User: The target is the ER lumen protein-retaining receptor from Oxymonadida, possibly just one domain of it. What is its binding site like for a 69-residue minibinder?

Target sequence: MTPFNPFRIAADLCHIASRVLLIHTIHHRQSAEGLSLKTQVLYFIVFVTRYVDLFWNWSILYNIFFKIIYILTTALTCYMIGIKYKGTYKDYQDRFNYLYLIIPAFVLCTIFNNNHKRPFEYMYSFSLFLESVAILPQLVLLQEQESVENITGNYIFMLGFYRVLYIMNWIWRLATEQGYRAWIQWTCGIVQSLLYADFFYLYLKARANGKKLVLPG

Starting binder: HPPLVPISKQEIDYRIDVLKYQIEYGPPNEEKKELLAKIEEVKKNGETEIPESFNDLLEDAVDDYQHRD

Predicted complex (target, then binder):
């Protein structure tokens, strides 16, 4: 058993790159315009609920490092958008009611989890269901804009593509490991990737033609 | 009479592989080494059932590997 397959490593690097690019974009522009605070809050909730096992589960140093980085970077982006650059954040454009995402994710985690006897399994399933739809406030916000800046488009592309790479990692593990189970991860990953599918097409088309990305309303 | 749960040979081998992986690539952890020793003894003896409390500890120990993303 190899410790890490290339899809897993590529996915984690892609995800970190998206987080770094987002922070860089906010810092460079001195502005949170065009960015959804709601999406960042949803991702922070996702990581806090999924990585609560940092309190007791220190099994692999690679995982510990990335869990901490994901929590800290999403906390930083929430701070930058919601406090430091709040005057540039246009909350009237970020109108998606994210309770429509949180409440269904909570209901689903009570029904679908790996072990109804363990509280962590509810939190883990909740984080997966919530992450699968967490991008929706950001995408809705961008649909109200005339065009998407290239740097913002790059961030969103990497944030979506890392999950496609994780699906490839899960295929690798299902094919090579006896006893590996990933049904909830599979389903949520596919849903997440499908939400990005139209964005992926338009992003690549815009790049190929040298034009700015436009999300149709 | 502690409750016993069935465990397949395939599940025993899987959990052994994960524990060895975590011991090699994780921080030093005497608890995981003890769990590995215990489940290797289960495999050596050809046992088909283990205490539920031991099964719960094994499930906890492999969770990071299974839920990693």
């Amino acid at each position: 058993m190899t410790p890490f397959n290339p899809f897993r490593i590529a996915a984690d690097l892609c995800h970190i790159a998206s987080r770094v690019l987002l922070i860089h974009t906010i810092h460079h522009r001195q502005s949170a315009e065009g960015l959804s605070l709601k999406t960042q809050v949803l991702y922070f909730i996702v990581f806090v609920t999924r990585y609560v096992d940092l309190f007791w589960n220190w099994s692999i140093l690679y995982n510990i490092f990335f869990k901490i980085i994901y929590i800290l970077t999403t906390a930083l982006t929430c701070y930058m958008i919601g406090i430091k650059y709040k005057g540039t954040y246009k909350d009237y454009q970020d109108r998606f009611n994210y309770l429509y995402l949180i409440i269904p994710a909570f209901v689903l985690c009570t029904i679908f989890n790996n072990n109804h006897k363990r509280p962590f399994e509810y939190m883990y399933s909740f984080s997966l269901f919530l992450e699968s739809v967490a991008i929706l406030p950001q995408l809705v916000l961008l649909q109200e804009q005339e065009s998407v800046e290239n740097i913002t488009g790059n961030y969103i592309f990497m944030l979506g593509f890392y999950r496609v790479l994780y699906i490839m990692n899960w295929i690798w593990r299902l094919a090579t490991e006896q006893g590996y189970r990933a049904w909830i991860q599979w389903t949520c990953g596919i849903v997440q990737s499908l939400l990005y599918a139209d964005f992926f097409y338009l992003y690549l088309k815009a790049r190929a033609n040298g034009k700015k990305l436009v999300l149709p309303g | 009479h502690p409750p016993l749960v069935p465990i397949s040979k395939q599940e025993i081998d899987y959990r052994i592989d994960v524990l060895k992986y975590q011991i090699e690539y994780g921080p030093p952890n005497e608890e995981k080494k003890e769990l590995l020793a215990k489940i290797e003894e289960v495999k050596k003896n050809g046992e088909t059932e283990i205490p539920e409390s031991f099964n719960d500890l094994l499930e906890d120990a492999v969770d990071d590997y299974q839920h990693r993303d």

Reply: The site spans helices and loops, mixing charged, polar and aromatic side chains. Every structure and binding effect described here is computed, not measured. The starting binder, our first baseline, has no reliable placement on the target.

User: What does E52→Y do in the binder's third helix?

Reply: Predicted binding is about the same. Trading an acid for an aromatic ring leaves the placement uncertain, so there are no contacts to compare.

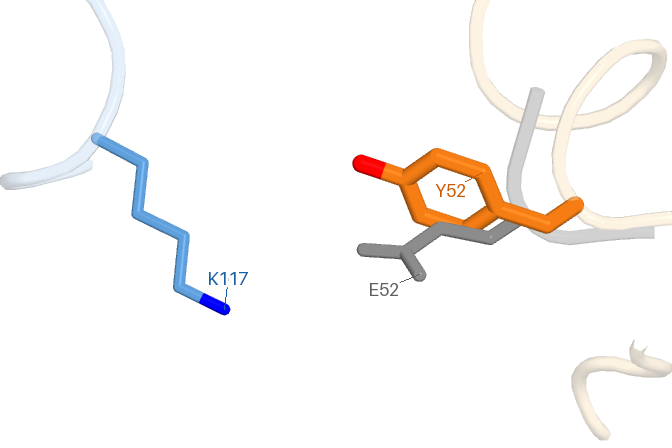
E52→Y with target K117, showing the old side chain in gray, the new one in orange and target residues in blue. In every panel, a dashed line is a polar contact in that particular model; the description keeps to bonds found in a majority of the models.

User: And E59→I, in the same helix?

Reply: This variant is predicted to bind about as tightly as the baseline. The isoleucine rests against target R118, but that contact brings no clear benefit, and E59 stays.

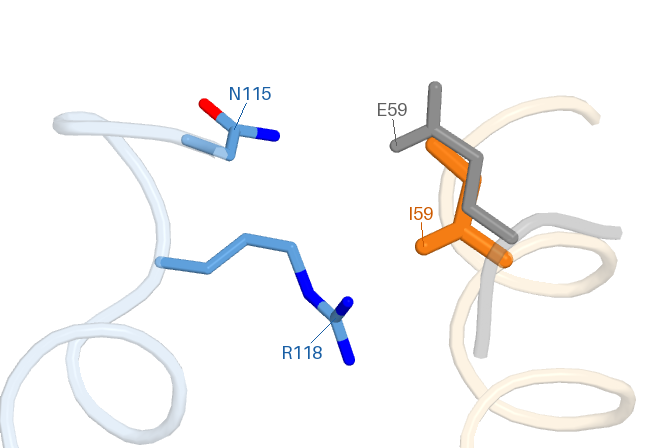
E59→I with target N115 and R118.

User: What about D64→N, farther along?

Reply: Predicted binding hardly changes. Asparagine removes the charge while keeping a similar shape, and the binder's position remains unresolved.

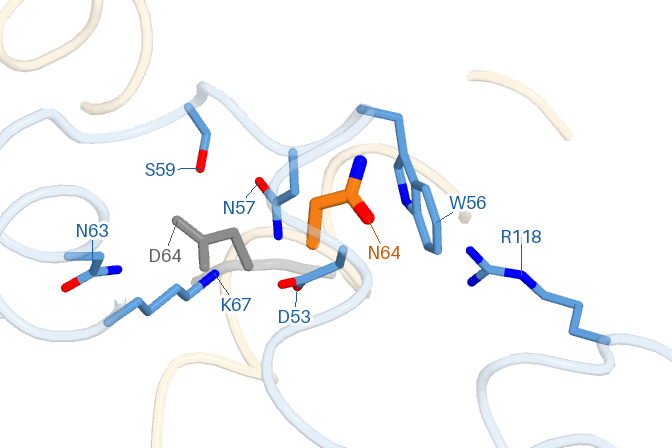
D64→N with target residues including D53, W56, N57 and R118.

User: How does Y21→R fare in the first helix?

Reply: It makes little difference to predicted binding. Neither the ring nor the flexible, positive side chain gives a dependable interface to interpret.

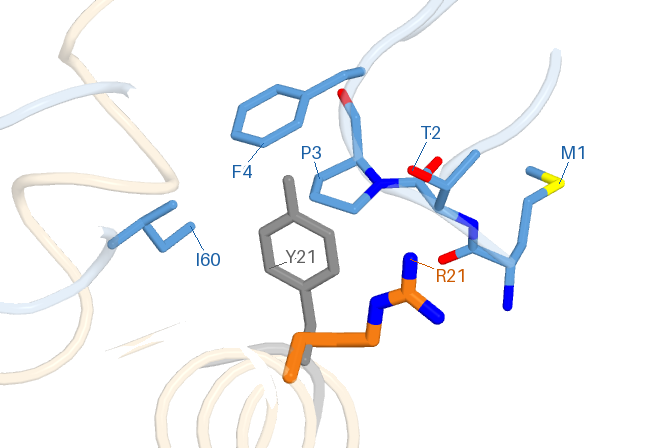
Y21→R with target residues including M1, P3 and I60.

User: And Y14→Q, also in that helix?

Reply: Predicted binding stays level. With a polar amide replacing the ring, the binder still lacks a settled position, so the baseline stands.

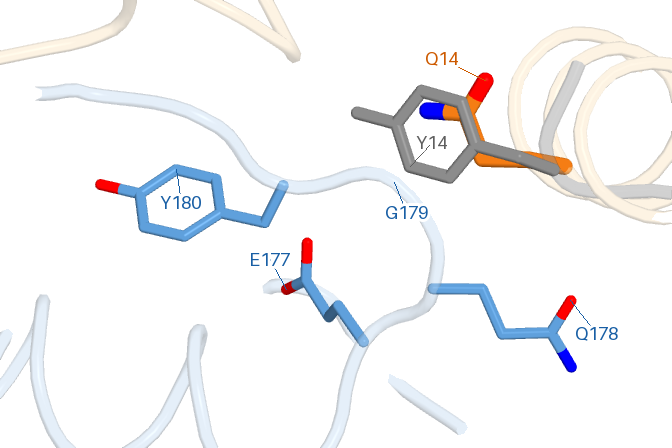
Y14→Q with target E177, Q178, G179 and Y180.

User: What happens with D63→Y in the third helix?

Reply: The variant is predicted to bind much as before. Tyrosine lies against target D53 and F120, where the aspartate has no trustworthy contacts, but the substitution is not kept.

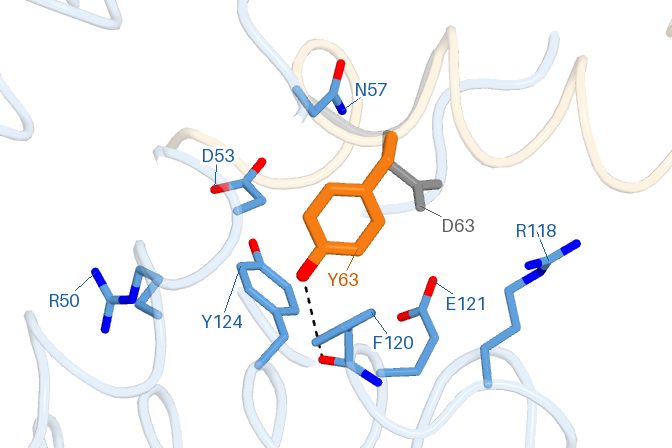
D63→Y with target residues including D53, F120 and E121.

User: What about G26→D, in the loop after the first helix?

Reply: Predicted binding is weaker, so glycine stays. It may allow a backbone turn that suits aspartate less well, though neither design is placed reliably enough to confirm that.

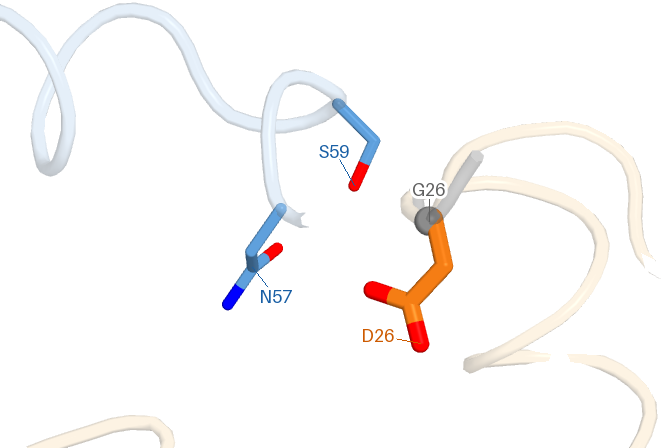
G26→D with target N57 and S59, the old binder overlaid on the new pose.

User: And Q22→K, back in the first helix?

Reply: This variant is predicted to bind more weakly and is set aside. Lysine adds a positive charge, but with both placements uncertain, contacts cannot explain the loss.

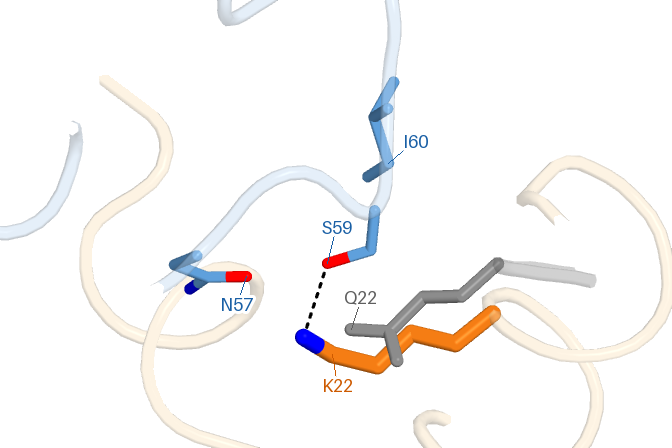
Q22→K with target N57, S59 and I60.

User: What does Y65→F do in the third helix?

Reply: Predicted binding is essentially unchanged. Without its hydroxyl, the ring sits against target M1, I60 and E177, and its backbone hydrogen-bonds to target R173. These contacts bring no clear advantage over the starting design, which remains the baseline.

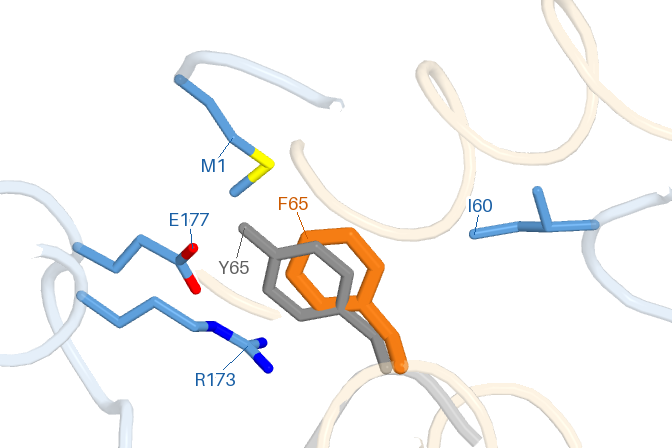
Y65→F with target M1, I60, R173 and E177.

User: How about D63→L?

Reply: Predicted binding is much stronger. In place of an aspartate with no defined partners, leucine nestles against target N114 and E121.

Removing a negative charge near target E121 may relieve repulsion. That cannot be the whole explanation, because tyrosine removes the same charge without a gain. The likely difference is shape: a compact, branched hydrophobic side chain seems to fit here, while the larger ring meets other target residues. D63→L enters the baseline.

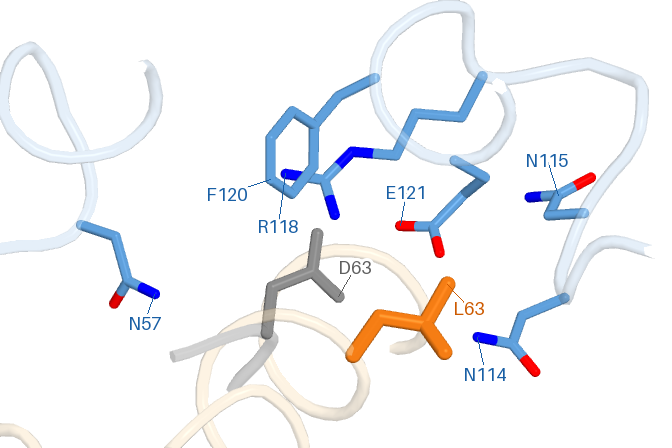
D63→L with target residues including N114, R118 and E121.

User: On that baseline, what does E41→A do in the second helix?

Reply: Predicted binding holds steady. Neither side chain makes a consistent target contact, which probably explains the indifference, and E41 is retained.

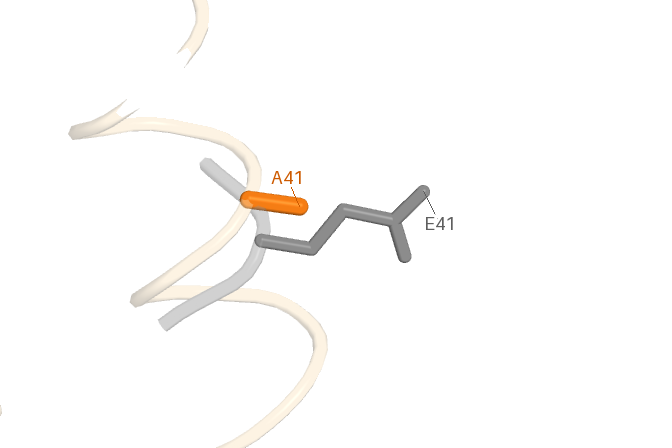
E41→A, with no target residue close enough to be drawn.

User: And Y14→M?

Reply: The variant is predicted to bind far more weakly. Tyrosine lies against target G179, whereas methionine only grazes target Q178. Elsewhere, binder D64 loses its salt bridge to target R118, along with its packing and backbone hydrogen bond to target N57.

New contacts from binder Y21, P27 and K32 to target I60, I64 and W58, respectively, do not compensate. Such scattered changes suggest that the ring helps orient the whole binder. The neutral glutamine result here comes from a baseline with no settled orientation to lose. Y14 stays.

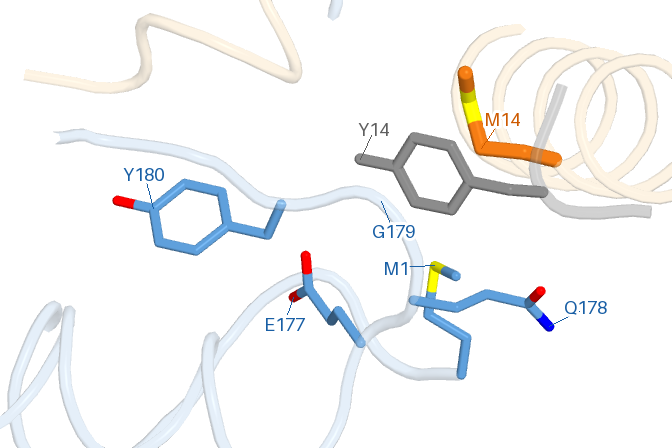
Y14→M with target residues including E177, Q178 and G179.

User: What about Q66→S in the third helix?

Reply: Predicted binding weakens. Glutamine hydrogen-bonds to the backbone of target G179 and leans on target Y180, while serine merely brushes target R173, Y180 and Q185. It is probably too short to make the same bond. Binder Y21 and P27 gain contacts, but binder Y14 loses its packing with target G179, and binder D64 its hold on target N57. The baseline keeps Q66.

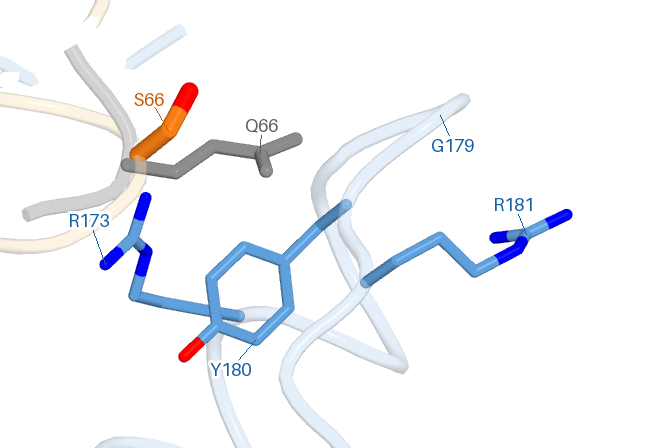
Q66→S with target R173, G179, Y180 and R181.

User: How does Y21→F fare?

Reply: It is predicted to bind more tightly. Tyrosine contacts target P3, while phenylalanine contacts both P3 and I60. Dropping the hydroxyl plausibly lets the ring settle between these nonpolar side chains.

Binder Y14 also gains packing against target E177, and binder E59 a salt bridge to target R181. Hydrogen bonds from binder Y65 to target E177 and from the binder's R68 backbone to target R8 are lost, so the net benefit may not be purely local. Y21→F joins D63→L in the baseline.

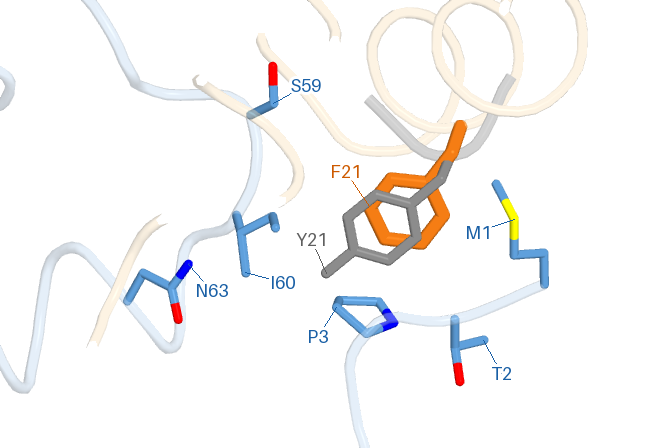
Y21→F with target residues including P3 and I60.

User: And V18→Y, about a turn away?

Reply: Predicted binding is much weaker. Valine only skims target M1, yet with tyrosine the binder no longer has a reliable placement. The bulky ring may crowd the interface or disturb the binder's own packing, though the contacts cannot settle this. V18 stays.

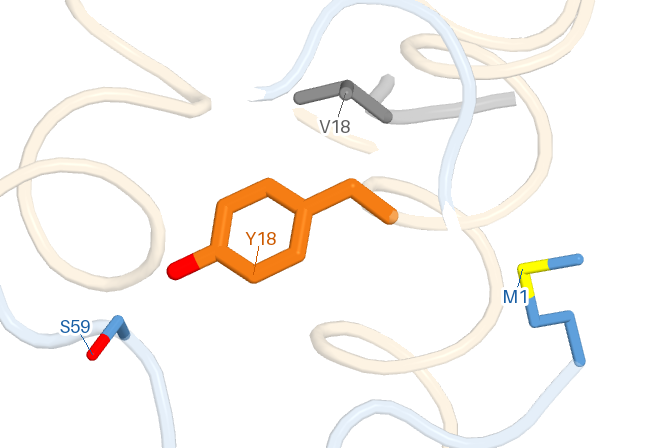
V18→Y with target M1 and S59.

User: What does Y25→E do at the end of that helix?

Reply: There is no appreciable change in predicted binding. Both side chains make only glancing contact with target S59, suggesting that little depends on this position. The substitution is not carried forward.

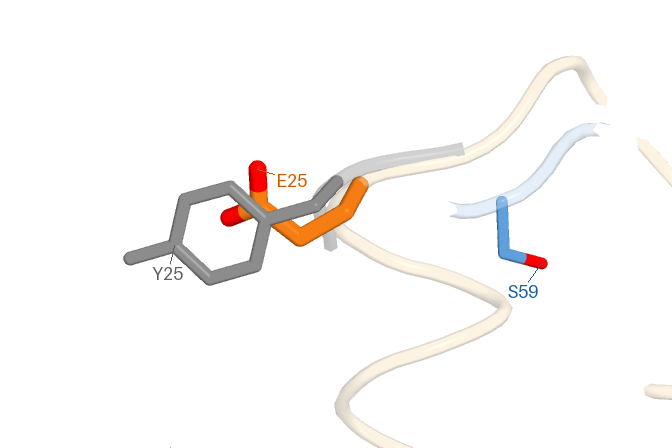
Y25→E with target S59.

User: What about E59→Y?

Reply: This variant is predicted to bind much more weakly. Glutamate's salt bridge to target R181 gives way to a ring that lies against target R118 and E121 and hydrogen-bonds to the latter. Binder Y14 loses its contacts with target E177, and binder E52 its salt bridge to target K117. Binder Y25 and P27 gain contacts with target L61, and binder D56 pairs with target R118.

The inference is that the ring sacrifices a useful charge pair and shifts the binder. Isoleucine here is neutral in the starting design, where no such pair is established. E59 stays.

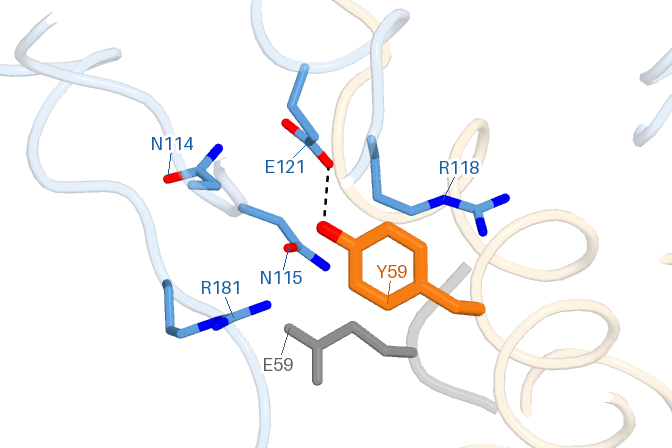
E59→Y with target residues including R118, E121 and R181.

User: And R68→D, in the binder's C-terminal tail?

Reply: Predicted binding is stronger. Arginine forms a salt bridge with target D12, hydrogen-bonds to target Y51 and Y166 and touches target N63, but it sits near the like charge of target R8. Aspartate instead pairs with target R173, hydrogen-bonds to target N169 and W170 and rests against target Y166, while its backbone bonds to target Y124.

Neighboring binder D69 gains a salt bridge to target R50 and a hydrogen bond to target Y51. The acidic tail seems to suit these arginines and hydrogen-bond donors, even though D69 comes near the negative target D12 and binder Y14 loses its packing against target E177. R68→D is kept.

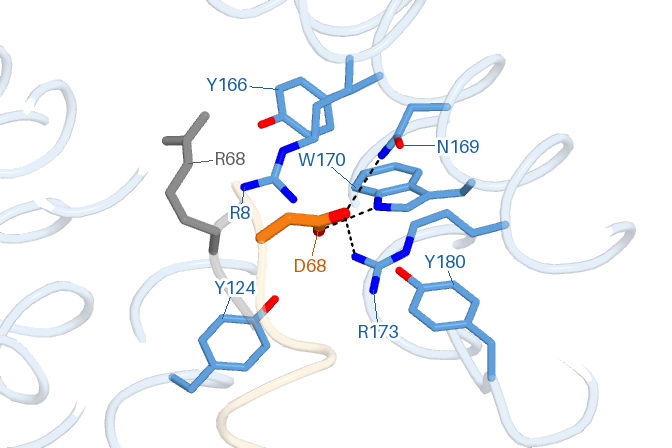
R68→D with target residues including R8, N169, W170 and R173.

User: Which design comes out best overall?

Reply: It is the one carrying Y21→F, D63→L and R68→D. It is predicted to bind far more tightly than the starting binder, with a confidently modelled interface.

Its sequence is: HPPLVPISKQEIDYRIDVLKFQIEYGPPNEEKKELLAKIEEVKKNGETEIPESFNDLLEDAVLDYQHDD

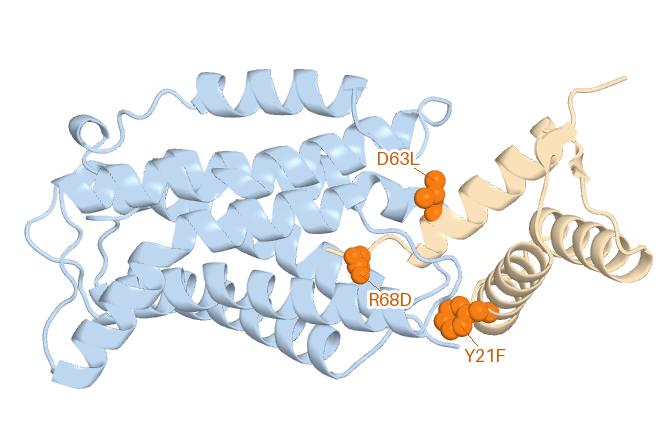
The final complex, with the target in pale blue, the binder in pale orange and side chains that differ from the start as orange spheres.

User: So what does this target want from a binder?

Reply: The predictions favor an interface carried mainly by the binder's third helix and tail. Binder position 63 does best with leucine against target N114 and E121, rather than an acid or a large ring. Binder position 66 favors a polar side chain long enough to reach the backbone of target G179.

Around these, acids meet the target's positive charges: binder E59 pairs with target R181, and binder D68 with target R173. The final model also pairs binder E52 and D56 with target K117, binder D60 and D64 with target R118, and binder D69 with target R50, although no variant isolates the value of those bridges.

On the binder's first helix, the predictions favor tyrosine at 14, against target M1 and G179 and hydrogen-bonded to target E177, and phenylalanine at 21, against target P3 and I60. Binder positions 25 and 41 tolerate the substitutions tried.

The predictions argue against tyrosine at binder positions 18 and 59, methionine at 14 and a short side chain at 66. Lysine at 22 and aspartate at 26 also look unfavorable, though that evidence comes only from the uncertainly placed starting binder.